# Fitting a minibinder to 6-phosphogluconolactonase

A tyrosine, the only one at the site, sat next to the C-terminal residue of the target, a bacterial 6-phosphogluconolactonase. Besides this tail, the site took in the target's N-terminal strand and an arginine-bearing helix. The structures and the binding verdicts drawn from them were all computed, not measured.

Target sequence: MSTISVAVHPDADGVSRAVANRMAGAIVRTLADAEAAHICITGGRGGHGALAALAADEGIDWHRVHVWWSDERFVPAGDAQRNDTMAREALLNVVDLPSANVHPMPTTDDFVDVGEAAQAYAAELASYGDPCPPFCISILGMGEDGHVASLFPEHPGLRETRPAFPVTDSPKPPPVRISMSFDVINTADEVVLIASGPGKADAVGMFVNDPGPLAVPAAGVHGRELTLLVVDEAAAVHLPPGLTRYA

Starting binder, 72 residues: MKRKIIKVKLRRFGPNSNRFYIEMLYDDGEIIIIVGLKADDDEEAVRKAKELVLKRADYNDYEVEGIENLKV

A model of the two together, with the target as the first chain:
């Protein structure tokens, strides 16, 4: 039974800064001993906020950082719904990161068939390690239903062993996506889960009570060294009271 | 400068629960709670909690105060 660290911050901005600080620390530590740092990022409001906060960090040698995604919407390049569109606005167009080190999931401009698109991403992952690059940190948003990436409650994707696989029946629009499997996500040294706002409170409460990954897919992820859930106070209402209540 | 854990508390989830959580206060004001600790009695819970706090501190290169007299 693994333990989970939970950081509680006052609001979504505090959550974003905490996640960004963790990302920067993991990157800098990795670059002390390795030629490159590989990170896996996510979309959504939490992902966008963390990336925007990270863009202000001045200690990262961005030329040595590689960026990957845990999931993506299978829609045209540049579409506002793509996670990579949001990441470019928040971070990738702001810092000095080589375009060759950005590894977006394929678009409908690249492939007609989402299965072939997922295969191509799995092959790209495998070209940087077996089965994937050595991720120093992966950030994931926790949905109100407890999903992470495109790993949804009670869906067949929860049993996938392919490093990247197609999702064709997402319960949230758009229905067609590519997702990493638990097996790839769980290779990361650190996994950081993000949940802000009162709509996340029930999922966060279930998550800390070890519900199993079929009901709460977030329970199926962990880092090799650290699993950290970062929440604001609105998302934390079902957690035990913290030390600072009277400090 | 290394971050420092300056206060540690160990608490049981409920009166009859074998589950515990650890509250850690850092010198910059951040609070981190470790959940999922299981133990059969308070003495085991204290030993496991000290091990978890020290392991996390070692991994992150943090300093730790206030752990020697930890109790449920």
């Amino acid at each position: 039974m693994s333990t989970i660290s939970v950081a509680v911050h006052p609001d979504a901005d505090g959550v974003s800064r905490a996640v960004a600080n963790r990302m920067a620390g993991a990157i800098v530590r990795t670059l002390a001993d390795a030629e490159a740092a590989h990170i896996c990022i996510t979309g959504g409001r939490g992902g966008h906020g963390a990336l925007a906060a990270l863009a202000a960090d001045e200690g990262i040698d961005w030329h040595r950082v590689h960026v990957w995604w845990s999931d993506e919407r299978f829609v045209p390049a540049g579409d506002a719904q793509r996670n990579d569109t949001m990441a470019r606005e928040a971070l990738l167009n702001v810092v000095d990161l080589p375009s060759a080190n950005v590894h977006p999931m394929p678009t409908t401009d690249d492939f007609v068939d989402v299965g072939e698109a997922a295969q191509a991403y799995a092959a790209e992952l495998a070209s940087y390690g077996d089965p994937c690059p050595p991720f120093c940190i992966s950030i994931l948003g926790m949905g109100e239903d407890g999903h992470v990436a495109s790993l949804f409650p009670e869906h067949p994707g929860l049993r996938e062993t392919r490093p990247a696989f197609p999702v064709t029946d997402s319960p949230k629009p758009p229905p067609v996506r590519i997702s990493m499997s638990f097996d790839v996500i769980n290779t990361a040294d650190e996994v950081v889960l993000i949940a802000s706002g009162p709509g996340k409170a029930d999922a966060v409460g279930m998550f800390v009570n070890d519900p199993g990954p079929l009901a709460v897919p977030a329970a199926g992820v962990h880092g090799r060294e650290l699993t950290l859930l970062v929440v604001d106070e609105a998302a934390a209402v079902h957690l035990p009271p913290g030390l600072t209540r009277y400090a | 400068m290394k971050r420092k854990i300056i206060k540690v508390k160990l608490r049981r989830f409920g009166p009859n629960s074998n589950r515990f959580y650890i509250e850690m206060l850092y010198d910059d004001g951040e609070i981190i709670i470790i959940v999922g600790l299981k133990a059969d009695d308070d003495e085991e819970a204290v030993r496991k909690a000290k091990e978890l706090v020290l392991k996390r501190a070692d991994y992150n290169d943090y300093e730790v105060e206030g752990i020697e007299n930890l109790k449920v």

The binder's third strand paired with the target's N-terminal strand, through backbone hydrogen bonds from Ile33 to target Val6 and from Val35 to target Ile4. Its second strand met target Pro240 and Gly242, and its helix reached target Arg22 and Arg29. Each round altered the best design so far, called the working design. Residues belong to the binder unless marked as the target's.

## The paired strand and its flanks

Round 1 tried Ile33→Thr/Leu52→Phe/Asn60→Asp. Ile33 had paired with target Val6, while in the helix Leu52 rested on target Thr3 and Asn60 hydrogen-bonded to target Arg22. According to the prediction, the set made the binder far worse at holding the target. Thr33 kept the pairing and touched target Leu243, Phe52 still met target Thr3, and Asp60 formed a salt bridge with target Arg22. These contacts did not explain the loss.

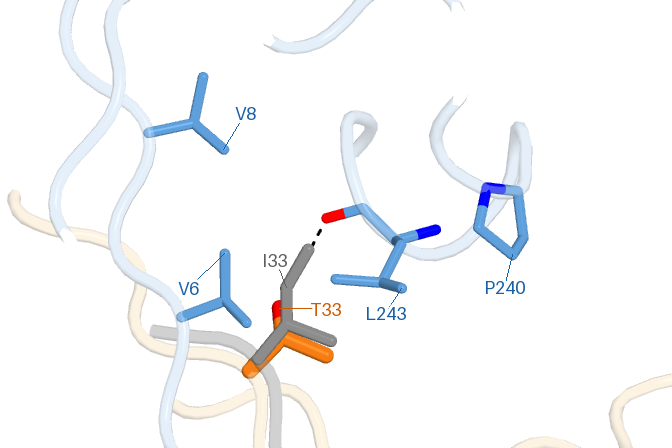
Ile33→Thr near target Val6 and Leu243, with the old side chain gray, the new one orange and target residues blue. Dashes in these pictures mark polar contacts in a single prediction; the text goes by what most predictions agree on, which may be fewer bonds.

Round 2 introduced Arg19→Lys/Tyr21→Glu/Leu37→Phe. On the second strand, Arg19 had hydrogen-bonded to target Val208 and Asn209, and Tyr21 lay against target Pro240; on the third, Leu37 grazed target Thr3. The modelled interface was far worse than that of the working design. No reliable binding pose emerged. Replacing a ring beside proline with a carboxylate may have cost nonpolar contact, but that change was not isolated.

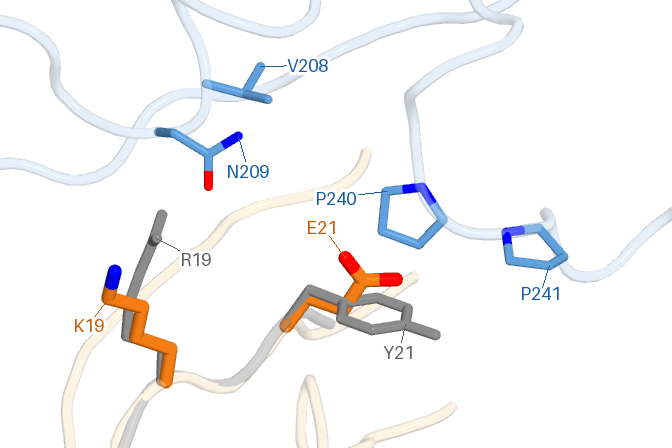
Arg19→Lys/Tyr21→Glu, laid onto the working design's pose, near target Val208, Asn209 and Pro240.

Round 3 altered the third strand with Ile31→Asn/Ile32→Phe/Val35→Asn. Ile31 had brushed the target's strand, Ile32 covered target Ser5 and Ala7, and Val35 nestled against target Ile4 and Val208. Under these substitutions, the interface was expected to become much weaker. The binder could not be placed with confidence. Asparagine is polar and favors strands less than valine or isoleucine, so the pairing may have suffered.

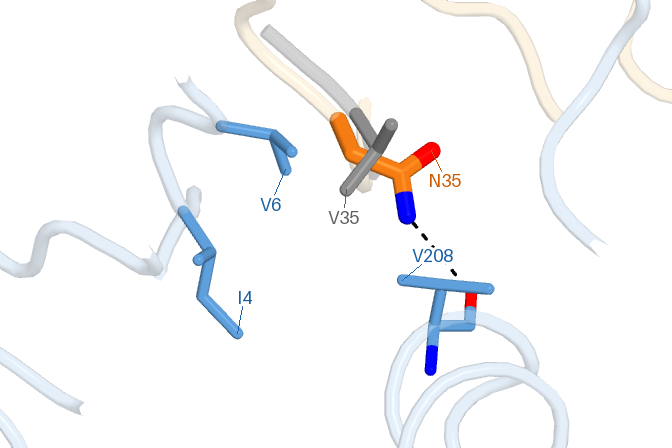
Val35→Asn beside target Ile4, Val6 and Val208.

Round 4 placed Arg19→Tyr/Glu23→Asp/Leu25→Glu on the second strand. Arg19 had bonded to target Val208 and Asn209, Glu23 touched target Gly242, and Leu25 had no lasting partner. The set was predicted to roughly preserve affinity, and was not adopted. None of the new residues held a steady contact, suggesting that the hydrogen bonds of Arg19 were dispensable.

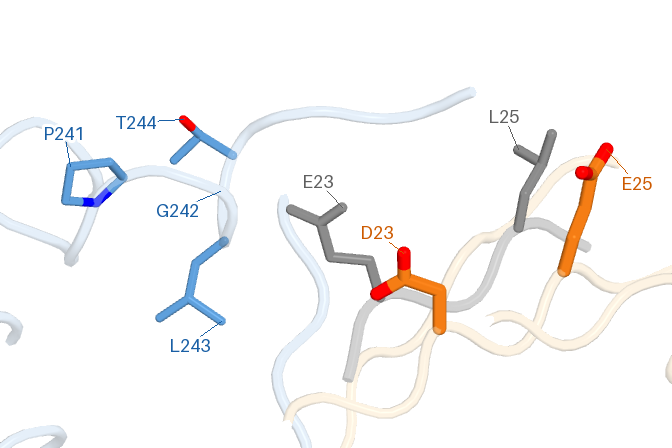
Glu23→Asp/Leu25→Glu near target Pro241 through Thr244.

Round 5 made the single substitution Leu37→Ile, where leucine had only skimmed target Thr3. The prediction made this binder worse at holding the target. Isoleucine touched the same residue just as lightly, leaving the loss unexplained. The starting sequence remained the working design.

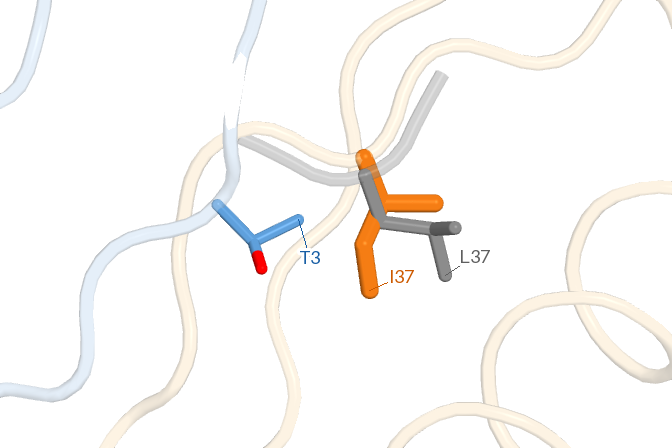
Leu37→Ile beside target Thr3.

## The sheet face and the target's tail

Round 6 combined Lys7→Asp/Ile33→Thr/Asp58→Glu. Lys7, on the first strand, and Asp58, in the helix, had no regular target partners; Ile33 paired with target Val6. The computed interface was better than that of the working design, and all three were carried forward. Asp7 lay against target Tyr246 and hydrogen-bonded to it, Val8 and Leu25 also engaged that tyrosine, and Thr33 added contact with target Leu243. Glu58 stayed unengaged. Securing the tail probably helped, although no single substitution could be credited.

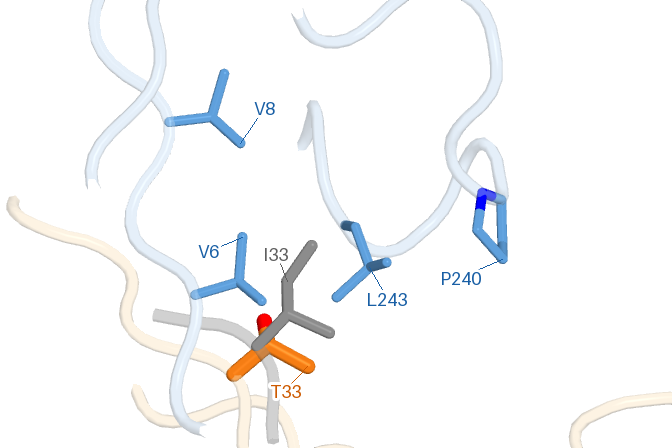
Ile33→Thr among target Val6, Val8, Pro240 and Leu243.

Round 7 tested Glu23→Ala, at a side chain then pressed against target Gly242 and Tyr246. The interface was predicted to become stronger, and alanine joined the working design. Ala23 still touched target Tyr246, while Lys9 and Arg11 gained hydrogen bonds to the tail's backbone. Removing a long, charged side chain plausibly let the tail settle against the sheet.

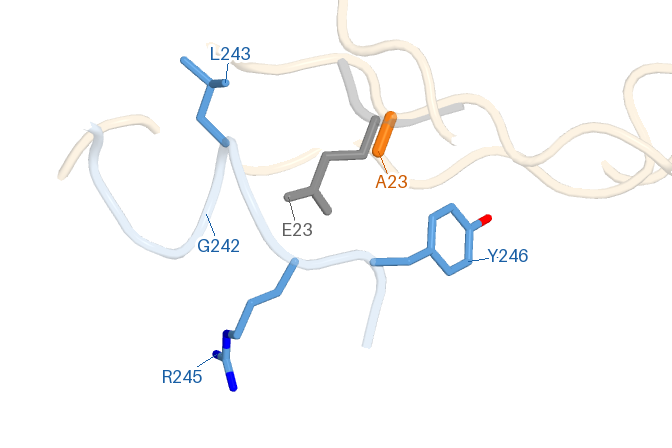
Glu23→Ala near target Gly242, Arg245 and Tyr246.

Round 8 tried Arg11→Ala/Tyr21→Arg/Leu25→Tyr. Arg11 had bonded along the tail's backbone, Tyr21 covered target Pro240, Gly242 and Leu243, and Leu25 met target Tyr246. Compared with the working design, the variant was expected to retain about the same affinity, and was set aside. Positions 7, 11 and 25 lost their hold on the tail, Arg21 kept target Leu243, and Phe13 gained target Pro240 and Leu243. That new nonpolar contact may have offset the losses.

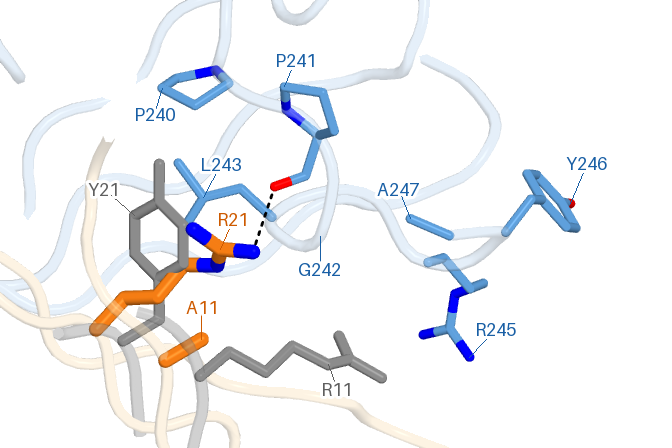
Arg11→Ala/Tyr21→Arg near target Pro240, Leu243 and Tyr246.

Round 9 introduced Tyr21→Arg/Glu30→Phe/Thr33→Lys. Tyr21 had lain against the tail, Glu30 hydrogen-bonded to target His9, and Thr33 linked target Val6 and Leu243. According to the prediction, the binder became far worse at holding the target. It found no dependable pose. Because Arg21 had been tolerated in round 8, suspicion fell on losing Glu30 or crowding a lysine between nonpolar residues.

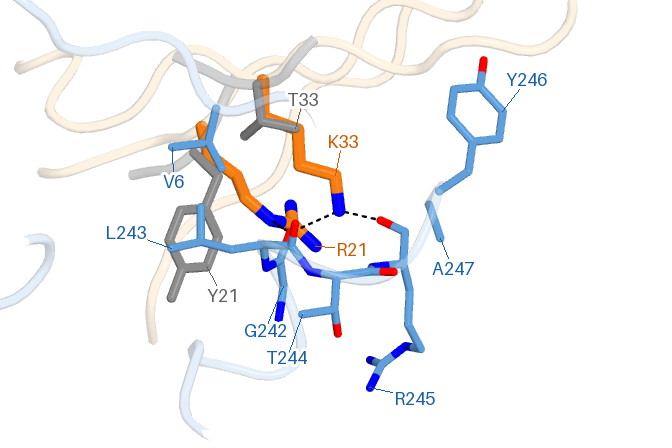
Tyr21→Arg/Thr33→Lys near target Val6, Leu243 and Tyr246.

Round 10 shortened a third-strand neighbor of target Tyr246 with Ile31→Val. The modelled interface was about equal to that of the working design, which kept isoleucine. Valine still reached the tyrosine, so the extra carbon apparently added little.

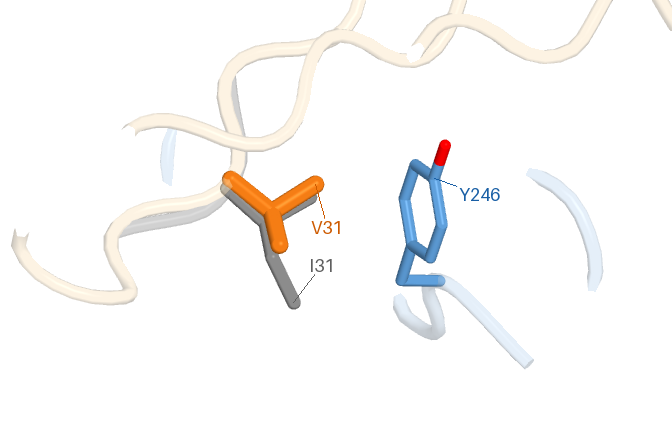
Ile31→Val beside target Tyr246.

## The helix and the strands around the tail

Round 11 combined Val8→Leu/Tyr26→Leu/Asn60→Asp. Val8 had bonded through its backbone to target Tyr246, Tyr26 had no consistent contact, and Asn60 hydrogen-bonded to target Arg22. Under this set, the interface was computed to become stronger, and all three were kept. Leu8 preserved the backbone bond, Leu26 remained unengaged, and Asp60 formed a salt bridge with target Arg22. Lys9 and Phe13 gained tail contacts as Arg11 lost some.

Charge pairing was a plausible contributor, though not isolated. With Thr33 and Asp60 both now accepted, the bulky Phe52 became the likeliest cause of the loss in round 1.

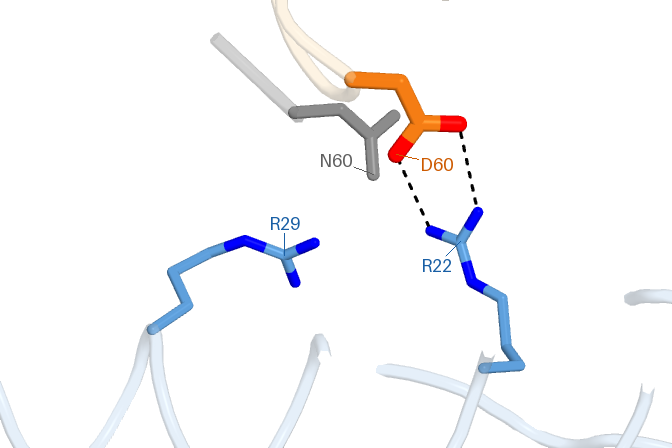
Asn60→Asp near target Arg22 and Arg29.

Round 12 tested Asp7→Ser, where aspartate had touched and hydrogen-bonded to target Tyr246. The substitution was predicted to leave affinity about unchanged, and Asp7 stayed. Serine reproduced those contacts, implying that a small polar residue sufficed without a charge.

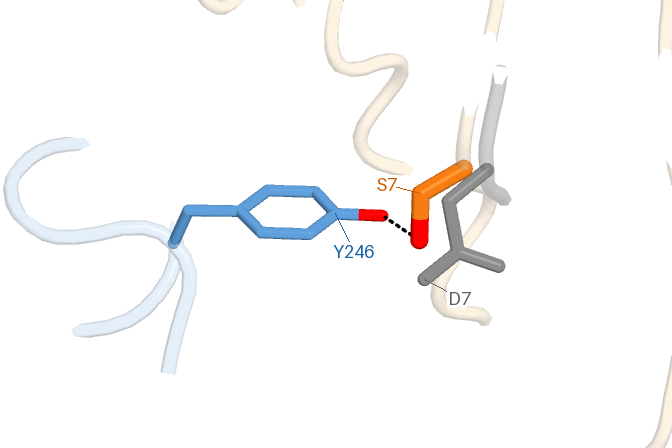
Asp7→Ser beside target Tyr246.

Round 13 tried Lys9→Glu/Ile32→Leu/Lys38→Asn. Lys9 had held target Tyr246 and Ala247, Ile32 by then only brushed target Ser5 and Val6, and Lys38 formed a salt bridge with target Asp210. In the prediction, these changes made the binder worse at holding the target. Glu9 let go of the tail, Leu32 remained peripheral, and Asn38 merely grazed target Met1. The lost salt bridge may have mattered, as may placing an acid near the target's terminal carboxylate.

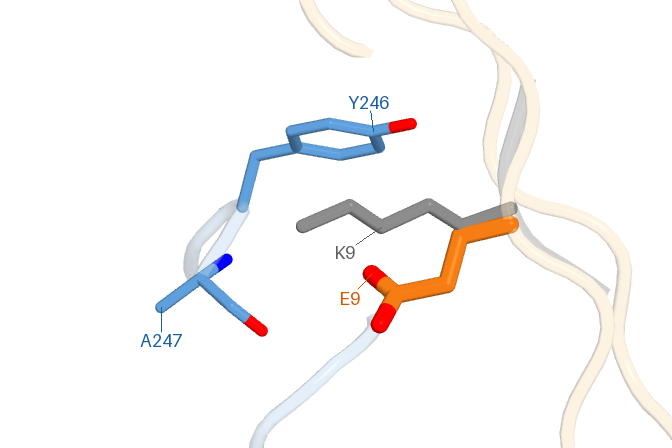
Lys9→Glu near target Tyr246 and Ala247.

Round 14 introduced Leu8→Tyr/Glu30→Leu/Asp60→Glu, at residues bonded respectively to target Tyr246, His9 and Arg22. The predicted interface was far poorer than that of the working design. Tyr8 kept the backbone bond and Glu60 the salt bridge, but Leu30 lost the histidine, and Lys9 and Ala23 each gave up contact they had made with target Tyr246. Together with round 9, this suggested that target His9 favored a polar partner, although position 30 was never changed alone.

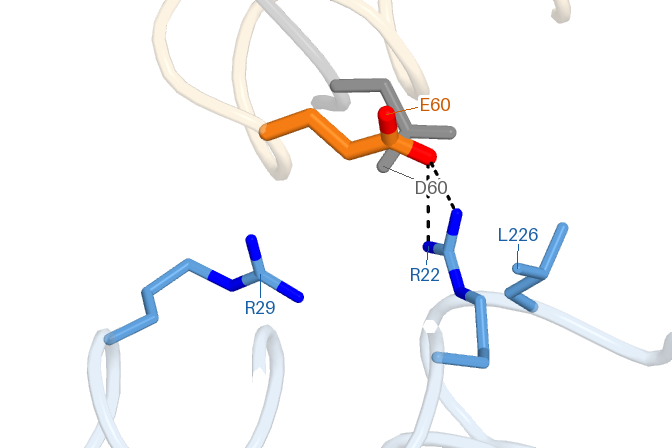
Asp60→Glu near target Arg22, Arg29 and Leu226.

Round 15 combined Ile31→Tyr/Val35→Leu/Tyr59→Glu. Ile31 had rested on target Arg245 and Tyr246, Val35 on target Ile4 and Val6, and Tyr59 had hydrogen-bonded to target Arg29 and Glu190. The interface was expected to become much weaker. Tyr31 engaged the tail broadly and Leu35 kept the strand pairing, yet residues 7 to 9 lost their backbone bonds to target Tyr246. Glu59 lacked the tyrosine's hydrogen bonds and sat near target Glu225. Charge repulsion, a displaced tail, or both could have outweighed the added contacts.

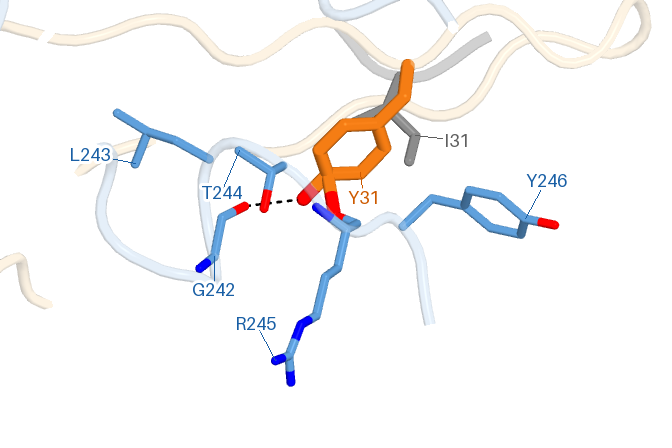
Ile31→Tyr along target Gly242 through Tyr246.

Round 16 tested Leu25→Pro, where leucine had leaned on target Tyr246. Compared with the working design, it was predicted to roughly preserve affinity, and was not adopted. Both Pro25 and Asp7 lacked steady contact with the tyrosine, suggesting, as in round 8, that this end of the tail's grip was expendable.

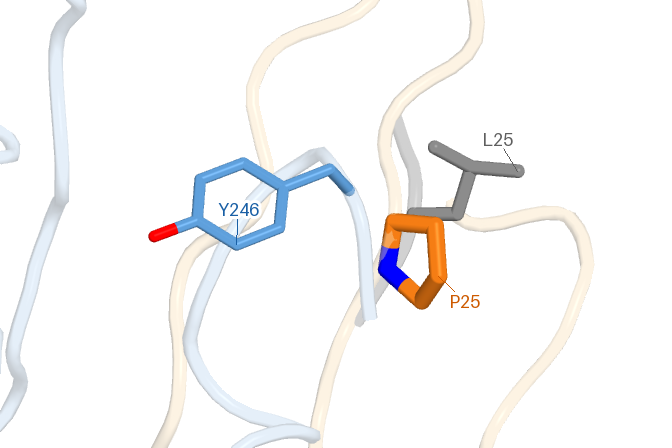
Leu25→Pro near target Tyr246.

## The whole interface

The best design was that of round 11, carrying Lys7→Asp/Val8→Leu/Glu23→Ala/Tyr26→Leu/Ile33→Thr/Asp58→Glu/Asn60→Asp. Its interface was confidently modelled and predicted to be far better than the starting one.

Final sequence: MKRKIIDLKLRRFGPNSNRFYIAMLLDDGEIITIVGLKADDDEEAVRKAKELVLKRAEYDDYEVEGIENLKV

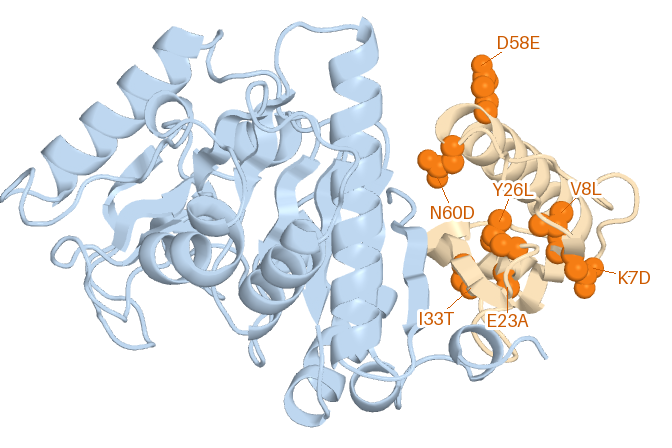
The final complex, with the target pale blue, the binder pale orange and side chains that differ from the start as orange spheres.

The predictions favored a binder that paired with the target's N-terminal strand while cradling its tail. Thr33 and Val35 supplied compact, strand-forming residues opposite target Val6 and Ile4, and Glu30 a polar partner for target His9. Around target Tyr246, the favored arrangement was a small Ala23, the only gain traced to a single substitution, with isoleucine or valine at 31, aspartate or serine at 7, and Lys9. Farther out, it included Asp60 facing target Arg22, Lys38 facing target Asp210, and Tyr59 bridging target Arg29 and Glu190.

The predictions disfavored isoleucine at 37. Less certainly, because they came in groups, they also disfavored acids at 9, 21 and 59, nonpolar residues at 30, asparagine or an added lysine within the paired strand, and phenylalanine at 52.